# Design review: a minibinder against a Synergistota Rrf2 family protein

The target was an Rrf2 family protein, a putative transcriptional regulator from Synergistota.

Target sequence: MAINQKCQYALRALYELSLHYPSGPVKIAHIAHSQGIPKKFLEGILGLLKSLGYVKSHRGKDGGYSLAKPPGQISVGEVIRGVQGPFSPVECIIGEDHCQLKGRCSFRPLWERAKAALEEVYDHTTFQDLLDQDKTPTEGERLESKGGSSDEPD

Starting binder sequence: DDYFDDWDADEWMMFFWMFFEDYMGNRITRKMKKSLRKYFKEFKKNAKKGQYEELMRKYMYAFAKDNGLDPEEFVKGFDKYMKEMAKLEKDHDD

All structures and outcomes described here are computed predictions, and none was tested experimentally.

## 1. Asp22Pro/Tyr81Phe

In the predictions, Asp22Pro/Tyr81Phe appeared to compromise binding, so the starting sequence remained the working design. Asp22, in the binder's first helix, had formed a salt bridge with target Lys6, which Tyr81 in the fourth helix only grazed. The mutant could not be placed reliably on the target. Proline removes the charge and tends to disrupt helices, making it the likelier cause, but neither substitution was tried alone.

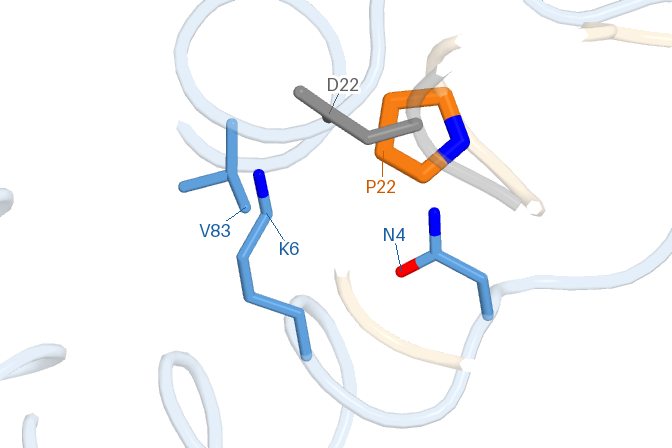
Asp22Pro is overlaid on the earlier design's pose near target Asn4, Lys6 and Val83, with the old side chain gray, the new one orange and target residues blue. Each close-up shows one of several predicted models, with close polar atoms joined by dashes; the text counts only contacts that most of the models share.

## 2. His92Ala

Introduced into the binder, His92Ala improved predicted affinity and was carried forward. His92, near the end of the fourth helix, had rested against target Ile28, Glu43 and Tyr65. Alanine gave up that packing but kept the backbone hydrogen bond to Tyr65, and binder Leu88 gained contact with target Gly44. A small side chain probably let this end of the helix settle more comfortably against the target.

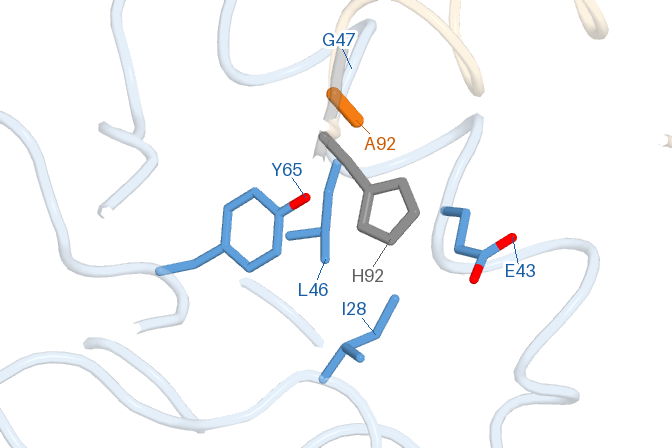
His92Ala is shown with target Ile28, Glu43, Leu46, Gly47 and Tyr65.

## 3. Val75Ile

With Val75Ile in place, the binder was expected to bind about as well as the working design, and the substitution was not kept. Neither residue at this fourth-helix position made a lasting contact with the target, so the extra carbon had no evident way to help.

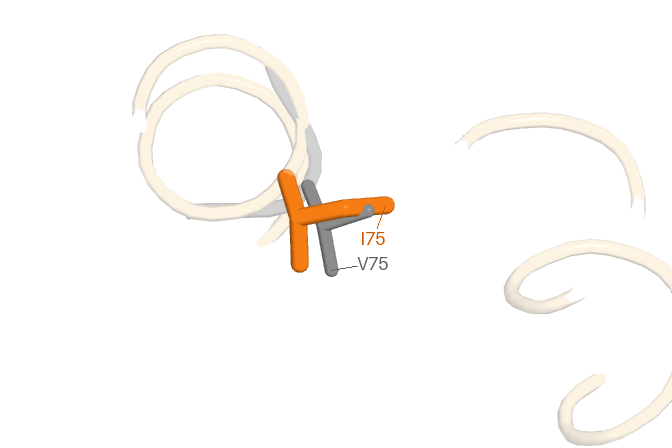
Val75Ile is shown with no target residue close enough to draw.

## 4. Asp22Ala/Arg27Ile

The computed outcome of Asp22Ala/Arg27Ile was a large loss of binding, and the pair was discarded. Binder Asp22 had made a hydrogen bond to target Asn4 and a salt bridge with target Lys6. Arg27, in the following binder loop, had paired with target Glu91. Neither nonpolar replacement can form such bonds, and the mutant had no dependable binding mode. Both mutants lacking Asp22 had now fared poorly, which suggested that its charge mattered, although each carried a second substitution.

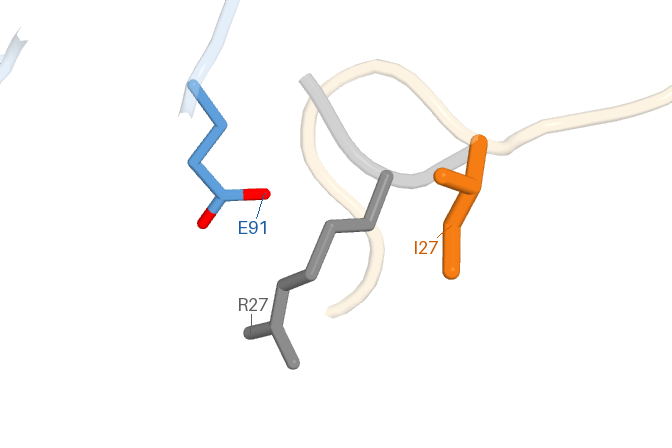
Arg27Ile is shown beside target Glu91.

## 5. Leu88Ile

Compared with the working design, Leu88Ile was predicted to reduce affinity sharply, so leucine stayed. Leu88, in the binder's fourth helix, had lain across Gly44, Gly47 and Leu48 of a target helix, whereas the mutant yielded no trustworthy complex. Glycines leave a shallow surface where a side chain can approach the backbone closely. Isoleucine is the same size as leucine but branches nearer its own backbone, and that shape probably fitted this surface poorly.

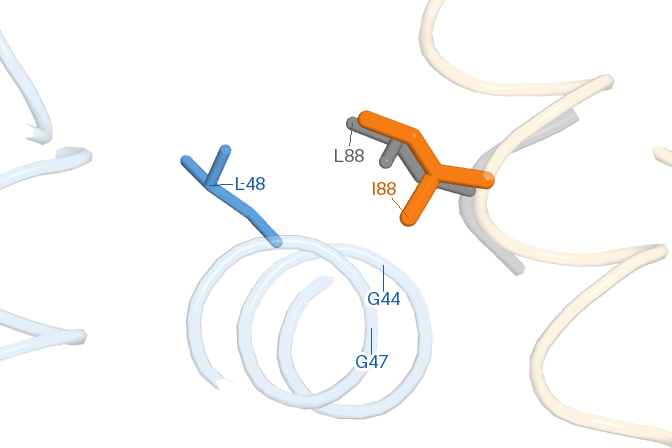
Leu88Ile is shown against target Gly44, Gly47 and Leu48.

## 6. Trp7Phe

In the models, Trp7Phe appeared neutral for binding and was not adopted. Both residues, in the binder's N-terminal loop, leaned on target Lys40 and Phe41. The smaller ring seemed sufficient for this packing, with no apparent need for tryptophan's extra area or ring nitrogen.

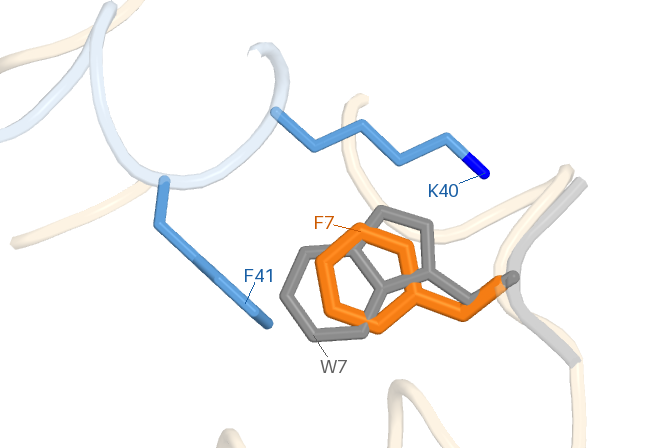
Trp7Phe is shown with target Lys40 and Phe41.

## 7. Glu89Ala

Glu89Ala gave a greatly improved predicted affinity and entered the working design. Glu89, in the binder's fourth helix, had held its negative charge close to that of target Glu43. Alanine still touched Glu43, without the repulsion. The binder's C-terminal end also gained contacts: Ala92 met target Leu46, Asp93 hydrogen-bonded to target Tyr65, and Asp94 formed a salt bridge with target Arg59. Replacing the acid with a small, helix-favoring residue probably allowed the whole segment to seat better.

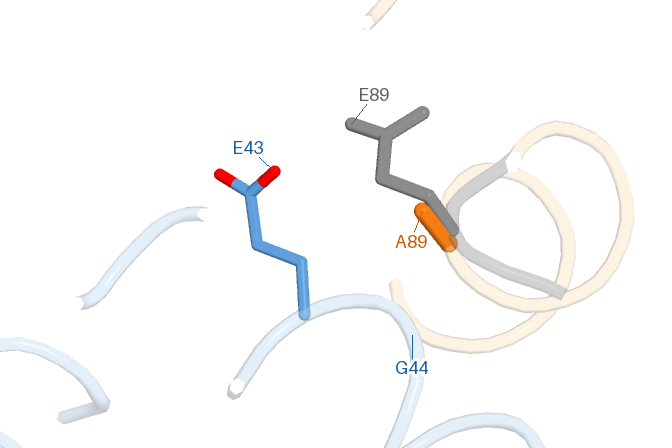
Glu89Ala is shown next to target Glu43 and Gly44.

## 8. Asp91Thr

Carrying Asp91Thr, the binder was modelled as binding much the same, and the working design was unchanged. This fourth-helix position hydrogen-bonded to target Lys50 through its own backbone, both before and after. That likely explained why the side chain could lose its charge at no evident cost.

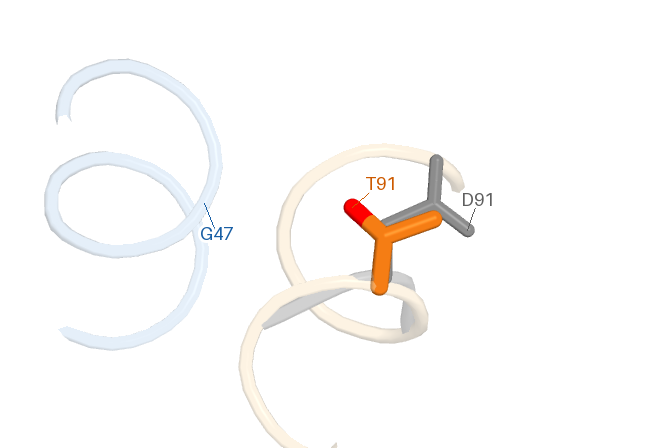
Asp91Thr is shown near target Gly47.

## 9. Met14Leu

The predicted outcome of Met14Leu was essentially no change in binding, and the mutant was set aside. Methionine and leucine both contacted target Phe41 from the binder's first helix. Either hydrophobic side chain appeared able to cover this part of the aromatic ring.

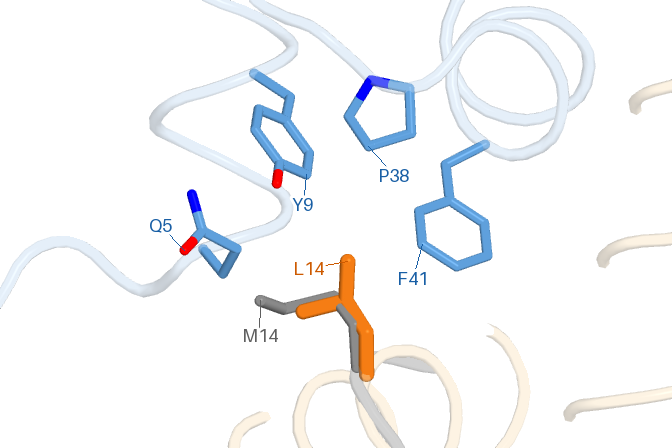
Met14Leu is shown with target Gln5, Tyr9, Pro38 and Phe41.

## 10. Ala92Phe

Relative to the working design, Ala92Phe was predicted to reduce affinity greatly and was rejected. Binder Ala92 had nestled against target Leu46 and Tyr65, with its backbone hydrogen-bonded to target Ser57 and Tyr65. Phenylalanine traded these interactions for contact with target Ile28. The hydrogen bonds from binder Asp91 to target Lys50 and from binder Asp93 to target Tyr65 also disappeared. As with the original histidine, a ring seemed too bulky for the close approach that alanine allowed.

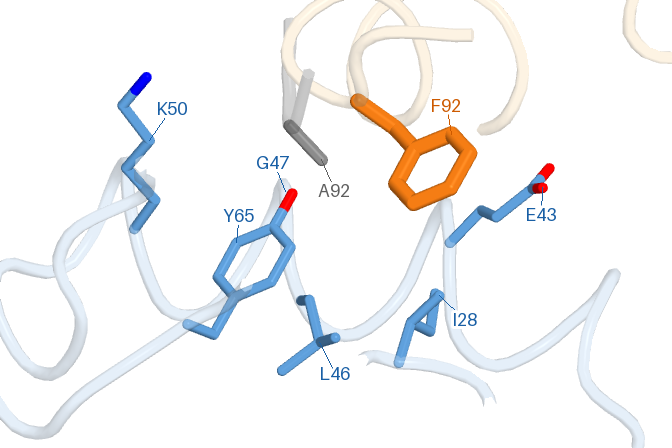
Ala92Phe is shown among target Ile28, Glu43, Leu46, Gly47, Lys50 and Tyr65.

## 11. Ala89Leu/Asp93Ala

By the calculations, Ala89Leu/Asp93Ala appeared to compromise binding severely, and neither substitution was kept. In the binder's fourth helix, Leu89 touched target Glu43 and Gly44, while Ala93 lacked the hydrogen bond that aspartate had made to target Tyr65. Farther away, binder Tyr3 and Asp22 lost their respective hydrogen bonds to target Lys40 and Asn4, and binder Met85 left target Gly44. The larger leucine may have shifted the binder, but its effect could not be separated from the loss of Asp93.

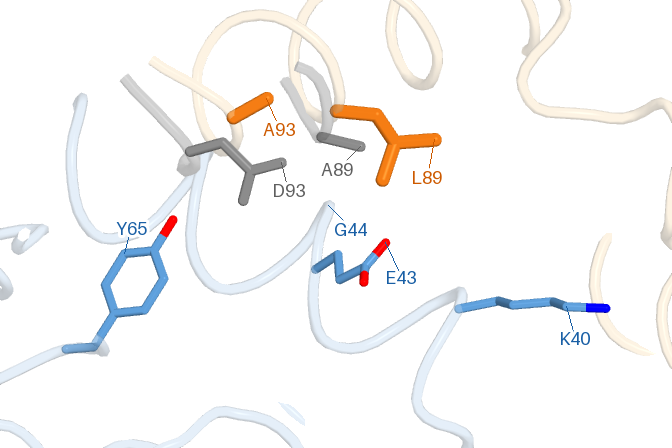
Ala89Leu/Asp93Ala is shown with target Lys40, Glu43, Gly44 and Tyr65.

## 12. Ala89Pro

Introducing Ala89Pro left predicted affinity much lower, so alanine was retained. Proline contacted target Gly44 in place of Glu43. Binder Ala92 parted from target Leu46, and binder Asp22 and Asp93 lost their respective hydrogen bonds to target Asn4 and Tyr65. A new contact between binder Arg37 and target Asp154 did not compensate. Proline lacks the backbone hydrogen that a helix needs and probably distorted this one, so being uncharged was not enough at position 89.

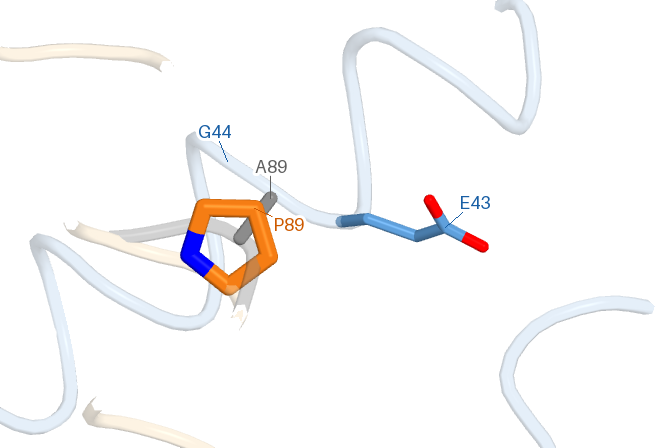
Ala89Pro is shown beside target Glu43 and Gly44.

## 13. Met14Leu/Glu54Lys

With Met14Leu/Glu54Lys in place, the binder was expected to hold the target about equally well, and the working design stood. Binder Leu14 kept the contact with target Phe41 and this time also reached target Tyr9, without evident benefit. Position 54, in the binder's third helix, had no persistent target contact with either charge.

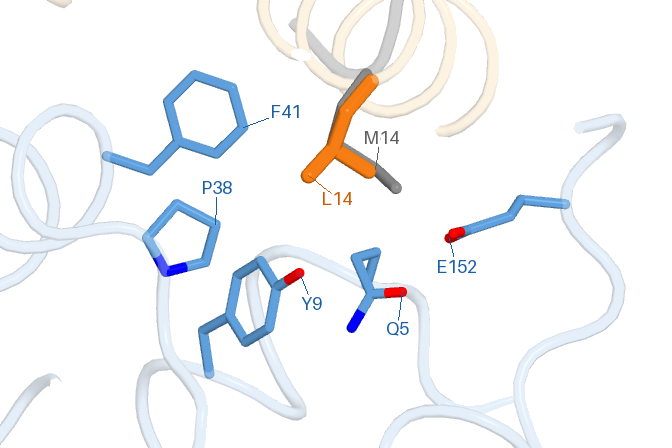
Met14Leu is shown with target Gln5, Tyr9, Pro38, Phe41 and Glu152.

## 14. Tyr3Phe/Glu11Asp

The modelled result of Tyr3Phe/Glu11Asp was no appreciable change in binding, and the pair was not taken up. Tyr3, in the binder's N-terminal loop, had lain against target Lys40 and hydrogen-bonded to its backbone. Phenylalanine, lacking the hydroxyl, only brushed target Lys40 and Glu43. In the binder's first helix, the shorter Asp11 preserved glutamate's packing and salt bridge with Lys40. The tyrosine's hydrogen bond therefore seemed dispensable, at least in this combination.

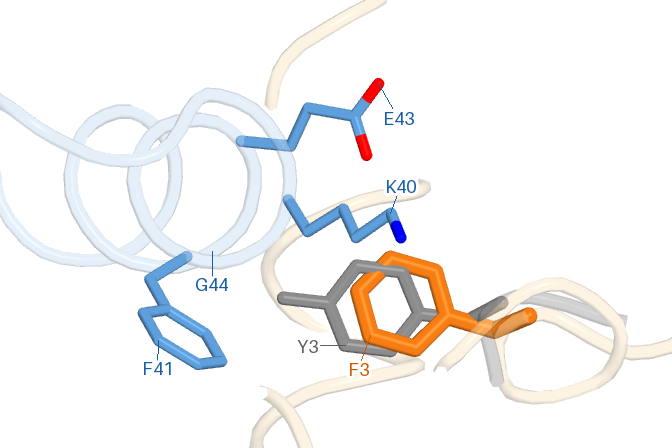
Tyr3Phe is shown near target Lys40, Phe41, Glu43 and Gly44.

## 15. Trp7Phe/Ala92Phe

Against the working design, Trp7Phe/Ala92Phe was predicted to weaken affinity greatly and was dropped. Binder Phe7 maintained the contacts with target Lys40 and Phe41. Binder Phe92 still touched target Tyr65 but lost target Leu46 and the backbone hydrogen bonds. Its neighbors Asp91, Asp93 and Asp94 lost their links to target Lys50, Tyr65 and Arg59, respectively. Ala92Phe was the likely cause, since it had been very damaging alone, while Trp7Phe had been neutral in an earlier working design.

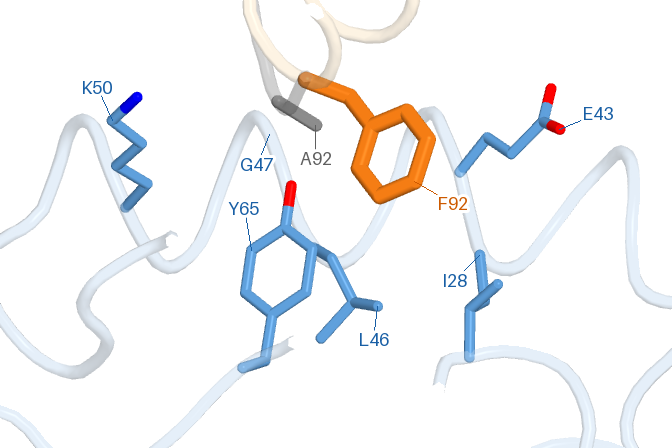
Ala92Phe is shown with target Ile28, Glu43, Leu46, Gly47, Lys50 and Tyr65.

## 16. Met14Leu/Phe15Leu

According to the predictions, Met14Leu/Phe15Leu appeared to boost binding, and both substitutions were carried forward. The two first-helix positions contacted target Phe41 before and after. Binder Glu11 and Met85 now joined them around that ring, and binder Tyr3 gained a hydrogen bond to target Glu43. In exchange, Met85 left target Gly44, and binder Asp22 lost its hydrogen bond to target Asn4.

Met14Leu alone had been neutral on the same working design, so the gain pointed to Phe15Leu, either by itself or together with Leu14. A smaller residue at position 15 may have let its neighbors close around target Phe41.

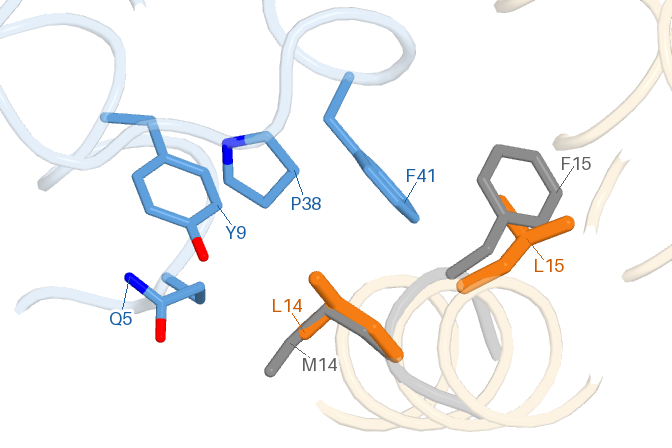
Met14Leu/Phe15Leu is shown with target Gln5, Tyr9, Pro38 and Phe41.

## 17. Leu36Tyr

Introduced into the binder, Leu36Tyr roughly conserved predicted affinity and was not retained. Leu36, in the second helix, had made no stable target contact, whereas tyrosine reached target Pro153. That residue lies near the end of a polar and probably flexible tail, where a contact may be worth little.

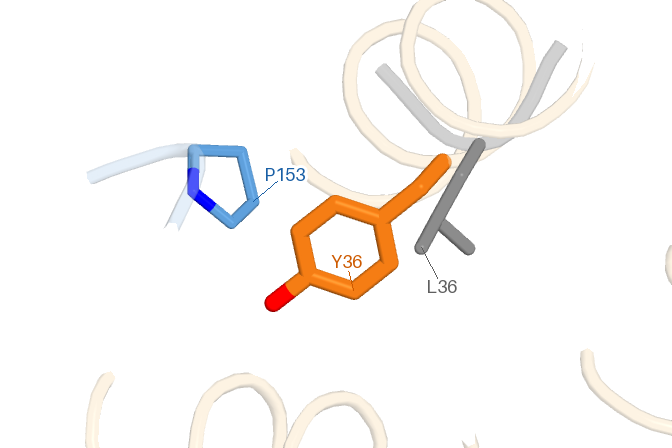
Leu36Tyr is shown beside target Pro153.

## The final design and what the predictions favor

The best design was mutant 16, which carried Met14Leu/Phe15Leu/Glu89Ala/Ala92 in place of the starting residues, the last of these from His92Ala. It was predicted to bind far better than the starting design, and its interface was modelled with confidence.

Final binder sequence: DDYFDDWDADEWMLLFWMFFEDYMGNRITRKMKKSLRKYFKEFKKNAKKGQYEELMRKYMYAFAKDNGLDPEEFVKGFDKYMKEMAKLAKDADD

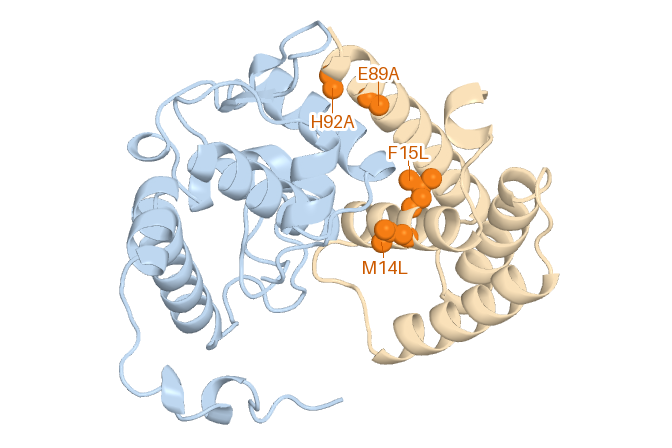
The whole final complex is shown with the target pale blue, the binder pale orange and the side chains that differ from the start as orange spheres.

The predictions favor a binder helix that lies close against the target surface from Glu43 to Lys50. On the binder, that means leucine at 88, over the target's glycines, and alanine at both 89 and 92. This arrangement supports backbone hydrogen bonds to target Lys50, Ser57 and Tyr65, and lets binder Asp93 and Asp94 reach target Tyr65 and Arg59.

Around target Phe41, the models favor a hydrophobic cluster of binder residues: an aromatic ring at 7, leucines at 14 and 15, and Met18 and Met85, which were never varied. They also favor keeping an acid at binder position 11 for target Lys40, Asp22 for target Lys6 and Arg27 beside target Glu91, although these positions were only changed in double mutants. Binder positions 3, 36, 54, 75 and 91 tolerated the substitutions tried, with no predicted gain.

The choices to avoid in the binder, as far as the predictions go, are isoleucine at 88, an acid or proline at 89, a bulky ring at 92 and, less certainly, a large side chain at 89 or the removal of Asp22, Arg27 or Asp93.